A binder for this site on a PrcB family protease complex subunit from Thermoactinomycetaceae faces mixed chemistry. A loop rich in proline, valine and tyrosine lies near helices bearing charged side chains, and covering a charge without giving it a partner costs energy.

Target sequence: MSSQRQRSFEPKFRIISLKEQKKLPLSVTEWVHERKTVRGVSEYRRNKYSYLMISLGSRPNPGYRLELVKVETGRKETAVFVEEKFPLPGRMYPQVVVYPYLLAEVRGPVQVCLIRPDQSVVPFS

Starting binder, 63 residues: MKEMVKQLFEILLENQELELPNGAKLYIKNGKYIVEVKGKKFILTKEEMEEFAEKVIKKQQQQ

The predicted pose of the binder on its target:
Amino acid sequence: MSSQRQRSFEPKFRIISLKEQKKLPLSVTEWVHERKTVRGVSEYRRNKYSYLMISLGSRPNPGYRLELVKVETGRKETAVFVEEKFPLPGRMYPQVVVYPYLLAEVRGPVQVCLIRPDQSVVPFS
Amino acid sequence: MKEMVKQLFEILLENQELELPNGAKLYIKNGKYIVEVKGKKFILTKEEMEEFAEKVIKKQQQQ
Repeated sequence: MSSQRQRSFEPKFRIISLKEQKKLPLSVTEWVHERKTVRGVSEYRRNKYSYLMISLGSRPNPGYRLELVKVETGRKETAVFVEEKFPLPGRMYPQVVVYPYLLAEVRGPVQVCLIRPDQSVVPFS
Repeated sequence: MKEMVKQLFEILLENQELELPNGAKLYIKNGKYIVEVKGKKFILTKEEMEEFAEKVIKKQQQQ
């Protein structure tokens, strides 16, 4: 038996990679599948932590992407900064709709902020 | 044509879901490739998904 699998120092915010997402319970993957189509921040509450999803909603081509920029952990809350990346000028993209999102495991309060192209920071919406 | 299908598949792997212009949704769920058309879901092999995507791409290019 390995007692080193669980640590008391679990991060307040941890991105769940696409590889890890394939191993999540079906209820969580169904929630992700249904909720990523709506722009915003969604939360799926578990006992000691939550799944947090940050979604752009539908975008008309795969040149649109959502990226994590930084995370600032404080005593009262964690601030998460994301940025929307736009299609590159002059590049051709397949005409397909995508639903860009990030999924994270969170502990405690989280504020999600968007960094806009002019570098201003606003609450994500 | 093979380059476009390869690109589409890479987009699917990165995004886990995409919607084609004809309204069909392609996605990966629990390690399976799924096509959803008008609410009906079909589980495909990777090869079948590639063939489906190729037909849709060819149809768009004929416009």

All structures and outcomes here are computed, so each binding verdict is a prediction from a modeled interface, never a measurement. The starting binder has no reliable pose.

The first step puts leucine in place of Glu17, in a binder loop, and is predicted to strengthen binding. A pose emerges with Leu17 against the target's Lys36 and Tyr99. A hydrocarbon probably suits the lysine's stem and the aromatic ring better than a carboxylate does. This becomes the working design.

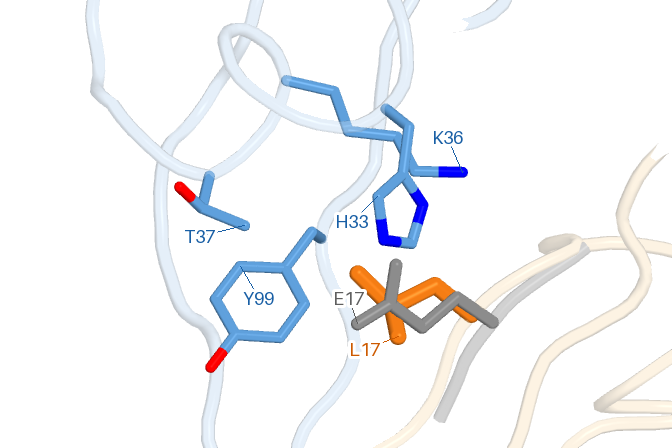
Leucine in place of Glu17, with the old side chain gray, the new one orange, and target His33, Lys36, Thr37 and Tyr99 blue. In every panel, a dashed line is a polar contact in that particular model; the text follows the consensus of the predictions, so the two can differ.

Glycine in place of Asn15, in the same loop, scores below the working design. Asparagine rests on target Val98, while glycine only grazes target Lys22. Binder Met4 gains contacts and Ile11 loses one, but the missing side chain and a looser loop may matter more.

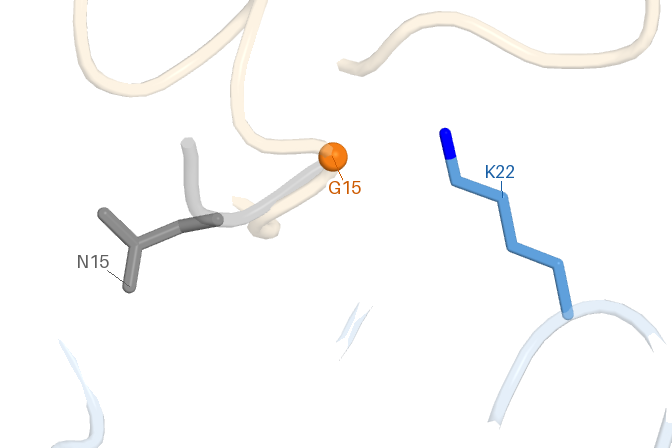
Glycine in place of Asn15 near target Lys22, with the old binder overlaid on the new pose.

Methionine in place of Gln7, in the binder's first helix, is predicted to strengthen binding greatly. Glutamine touches target Pro94, and methionine reaches Tyr93 too, plausibly because a flexible nonpolar chain fits against both rings. Binder Met4 settles onto target Met92, Tyr93 and Pro94, although binder Ile11, Asn15 and Gln16 give up earlier contacts. The edit is kept.

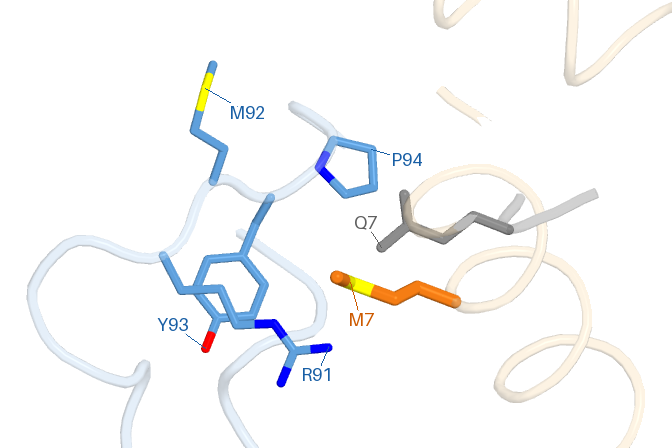
Methionine in place of Gln7, beside target Arg91, Met92, Tyr93 and Pro94.

With aspartate in place of Tyr27, on the second strand, the binder scores far below the working design. Tyrosine lies against target His33, and without it no dependable pose remains. A short acid presumably cannot replace that broad ring.

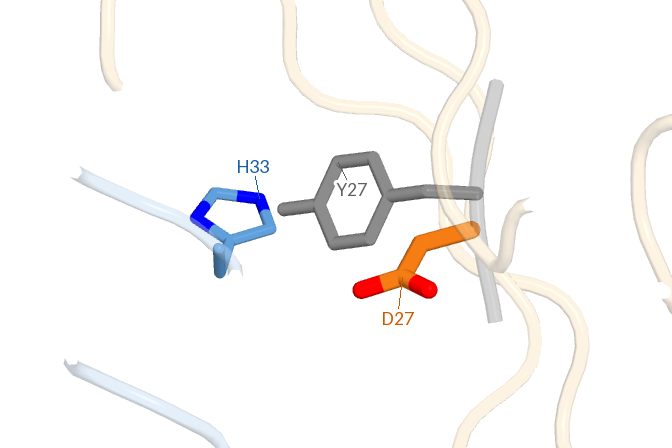
Aspartate in place of Tyr27, near target His33.

The next step combines glycine in place of Asn15, leucine in place of loop residue Pro21 and valine in place of Ile57 in the second helix. Predicted binding weakens sharply. Asn15 now hydrogen bonds to target Lys36 and Tyr101 in the working design, whereas glycine merely brushes Lys36. The shorter Val57 loses target Pro94, and position 21 skims target Gln95 either way. Binder Gln16 also leaves target Tyr101, so several losses could contribute.

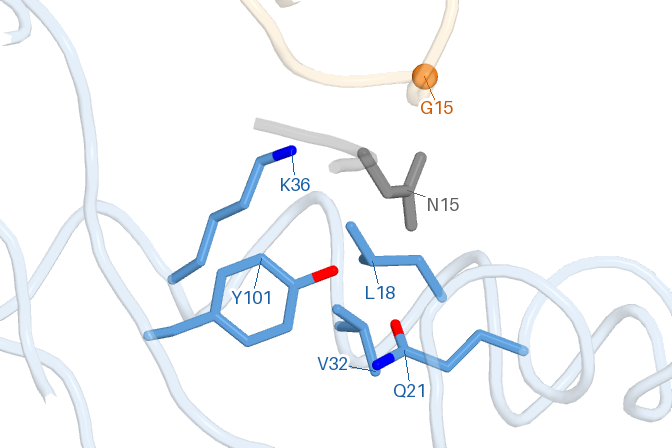
Glycine in place of Asn15, with target Leu18, Gln21, Val32, Lys36 and Tyr101.

Glutamate in place of Leu17, a reversion, scores far below the working design. It forms a salt bridge with target Lys36 but gives up Tyr99, while binder Leu8 loses target Pro94 and Asn15 loses its backbone hydrogen bonds. The charge pair apparently cannot repay these losses.

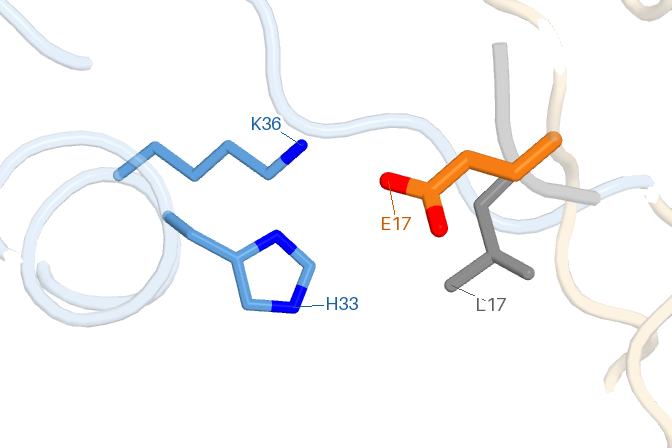
Glutamate in place of Leu17 near target His33 and Lys36, with the old binder overlaid on the new pose.

Arginine in place of Glu3 and isoleucine in place of Glu14, both in the first helix, come with asparagine in place of Glu19 on the first strand. The set is predicted to weaken binding severely and yields no reliable pose. Glu3 has no lasting contact, but Glu14 leans on target Leu18, and Glu19 pairs backbones with target Val97 and hydrogen bonds to Tyr99. No single edit can be blamed.

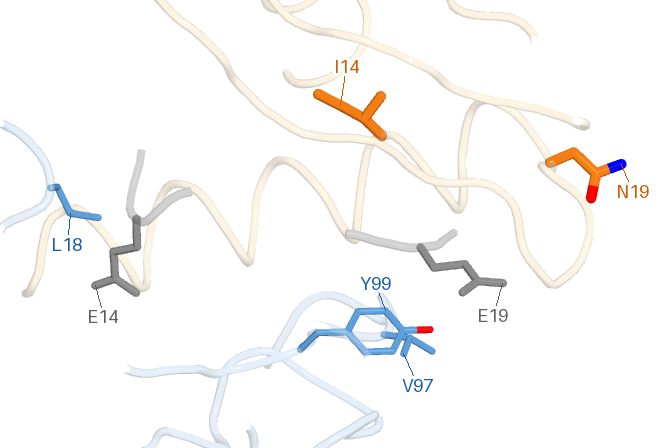
Asparagine in place of Glu19 and isoleucine in place of Glu14, overlaid on the earlier pose near target Leu18, Val97 and Tyr99.

Proline in place of Leu13, phenylalanine in place of Tyr27 and isoleucine in place of Gln60 together score far below the working design, with no trustworthy pose. Leu13 hardly meets the target, but proline could disrupt its helix. Phenylalanine retains the ring that meets target His33, minus the hydroxyl. In the second helix, isoleucine cannot reproduce Gln60's hydrogen bond to the target's Gln95 backbone.

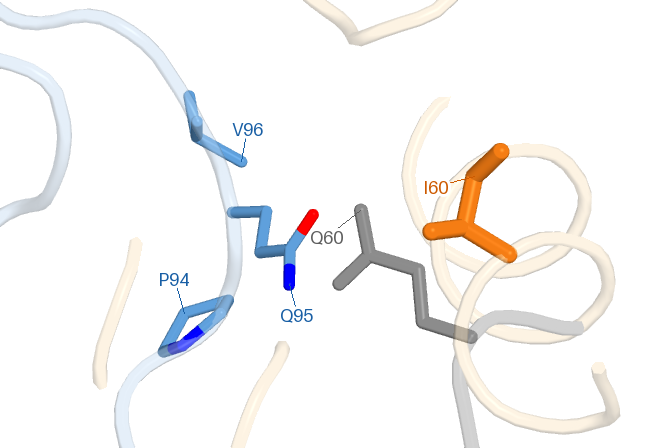
Isoleucine in place of Gln60, beside target Pro94, Gln95 and Val96.

Another step brings arginine in place of Met4, phenylalanine in place of Leu13 and alanine in place of Asn15. It is predicted to weaken binding greatly, and again the pose is uncertain. Arginine puts charge where methionine covers target Met92, Tyr93 and Pro94, and alanine lacks the amide that bonds to target Tyr101. Either might matter, as might the added bulk at position 13.

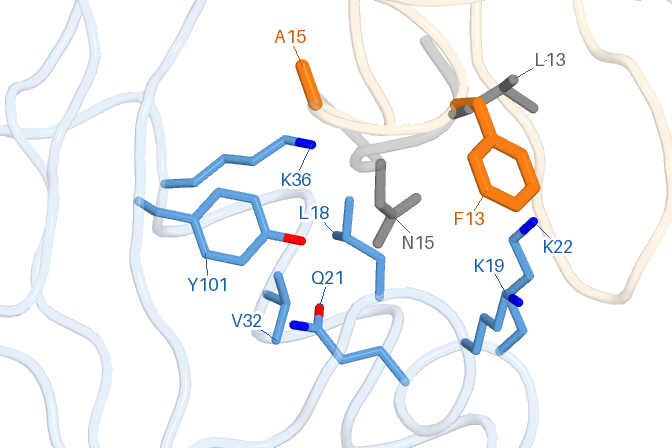
Alanine in place of Asn15 and phenylalanine in place of Leu13, with target Leu18, Lys19, Gln21, Lys22, Val32, Lys36 and Tyr101.

Asparagine in place of Leu17 scores far below the working design. It abandons target Tyr99 and just grazes His33. Binder Met7 and Leu18 gain packing, but the Leu8 contact and Asn15 backbone bonds vanish, as with glutamate. Since a neutral amide also fares poorly, the position seems to need nonpolar surface.

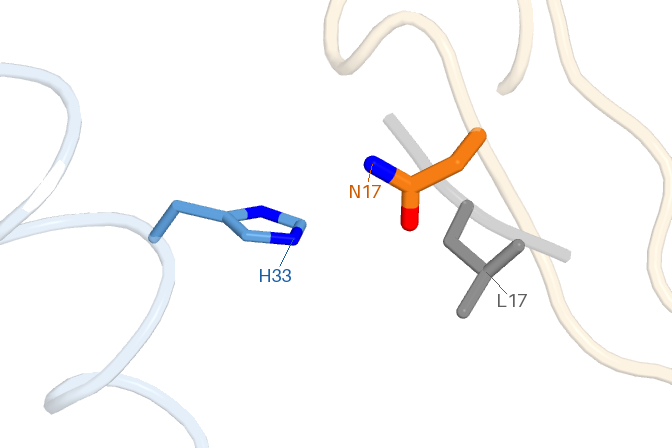
Asparagine in place of Leu17 near target His33, with the old binder overlaid on the new pose.

Taking isoleucine in place of Glu3, glutamate in place of Gln16 and threonine in place of Lys29 is predicted to weaken binding drastically. No credible pose survives. Gln16, in the loop, lies on target Pro100 and Tyr101, where a charge may be unwelcome. Threonine cannot keep the salt bridge from Lys29, on the second strand, to target Glu30. The effects cannot be separated.

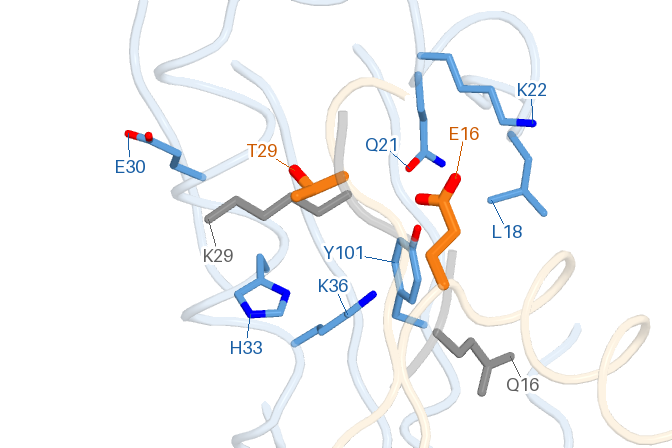
Glutamate in place of Gln16 and threonine in place of Lys29, with target residues including Glu30, His33, Lys36 and Tyr101.

Valine in place of Glu14 scores far below the working design. It scarcely reaches target Leu18, on which glutamate rests, and the binder shifts. Although binder Met7 and Leu18 pick up contacts, neighboring Asn15 loses its hydrogen bonds to target Lys36 and Tyr101, which may be the larger cost.

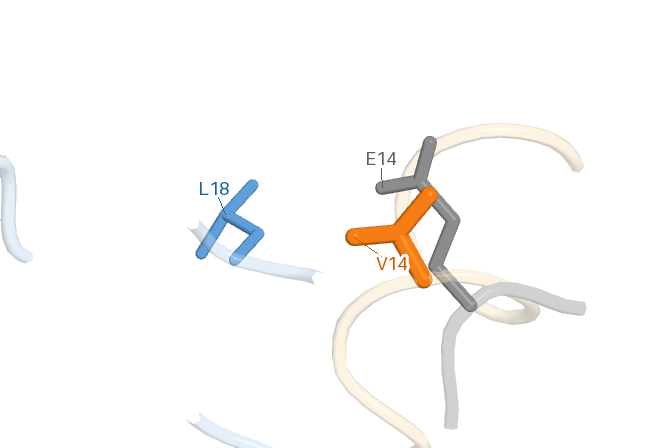
Valine in place of Glu14 near target Leu18, with the old binder overlaid on the new pose.

With leucine in place of Ile11, glutamate in place of Leu13 and leucine in place of Gln60, predicted binding weakens greatly. Position 11, in the first helix, still meets target Pro62, and Glu13 finds a salt bridge to target Lys22. However, Leu60 lets go of target Gln95, the pose moves, and binder Met4 leaves its patch. New contacts from the binder's loop seem not to compensate.

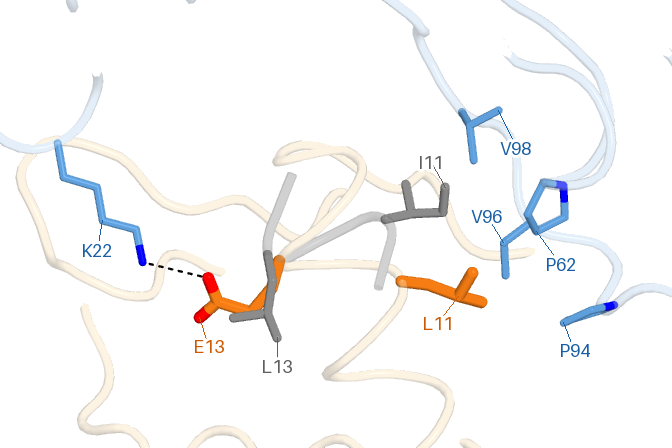
Leucine in place of Ile11 and glutamate in place of Leu13, with target Lys22, Pro62, Pro94, Val96 and Val98.

Glutamate in place of Met7 scores below the working design. Like the original glutamine, it touches target Pro94 without Tyr93, and binder Met4 loses its packing, despite gains at Ile11, Asn15 and Leu17. This supports a nonpolar preference here.

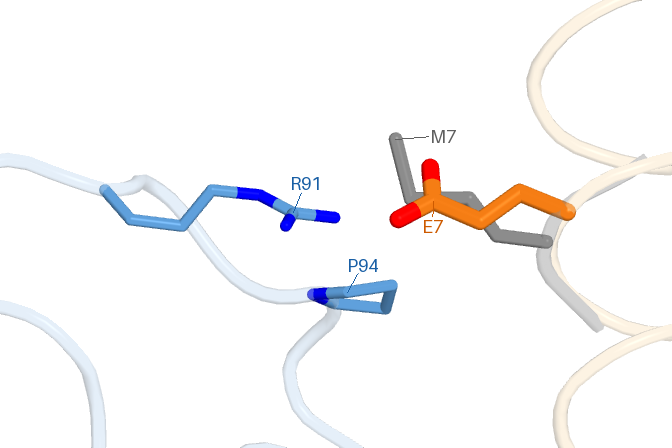
Glutamate in place of Met7 near target Arg91 and Pro94, with the old binder overlaid on the new pose.

Leucine in place of Glu14 is predicted to weaken binding substantially. It preserves packing on target Leu18, so valine's short reach is not the whole story. Binder Met7 and Leu18 again gain contacts while Asn15 loses target Tyr101. Glutamate may help position the adjoining loop, though the contacts do not show how.

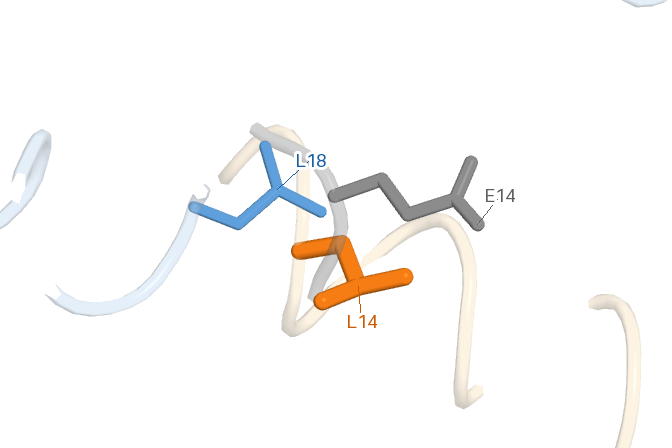
Leucine in place of Glu14, beside target Leu18.

Isoleucine in place of Leu18, aspartate in place of Glu36 and lysine in place of Glu51 together score above the working design and are kept. On the first strand, leucine only skims target Val96, Val97 and Val98, while isoleucine sits firmly on Val96, and its branched shape generally suits strands. Binder positions 36 (third strand) and 51 (second helix) make no stable target contact before or after. Better packing is a plausible cause, but no variant isolates it.

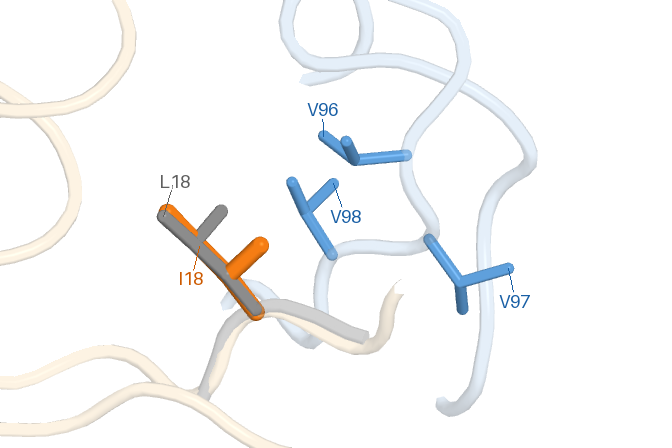
Isoleucine in place of Leu18, beside target Val96, Val97 and Val98.

This is the best design overall, scoring far above the start with a confidently modeled interface. It carries Met7, Leu17, Ile18, Asp36 and Lys51.

Final sequence: MKEMVKMLFEILLENQLIELPNGAKLYIKNGKYIVDVKGKKFILTKEEMEKFAEKVIKKQQQQ

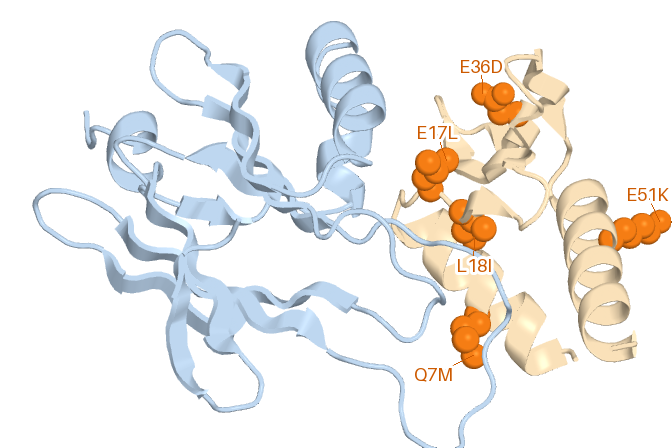
The final complex, with the target pale blue, the binder pale orange and side chains that differ from the start as orange spheres.

The predictions favor nonpolar cover for the target's Pro62 and its stretch from Met92 to Val96, supplied by binder Met4, Met7, Leu8, Ile11, Ile18 and Ile57. They also favor leucine at binder position 17 against target Tyr99, and tyrosine at 27 against target His33. Single edits give the clearest support at positions 7, 17 and 27.

Around that packing, the predictions favor keeping binder Glu14 and the hydrogen bonds from Asn15 to target Gln21, Lys36 and Tyr101. The final model also pairs binder Glu19 with target Val97 and Tyr99, Gln60 with target Gln95, Lys29 with target Glu30, and Glu3 with target Arg91, though none is tested alone. They disfavor polar side chains at 7 and 17, glycine at 15, aspartate at 27, valine or leucine at 14, and new salt bridges that come at the expense of existing packing.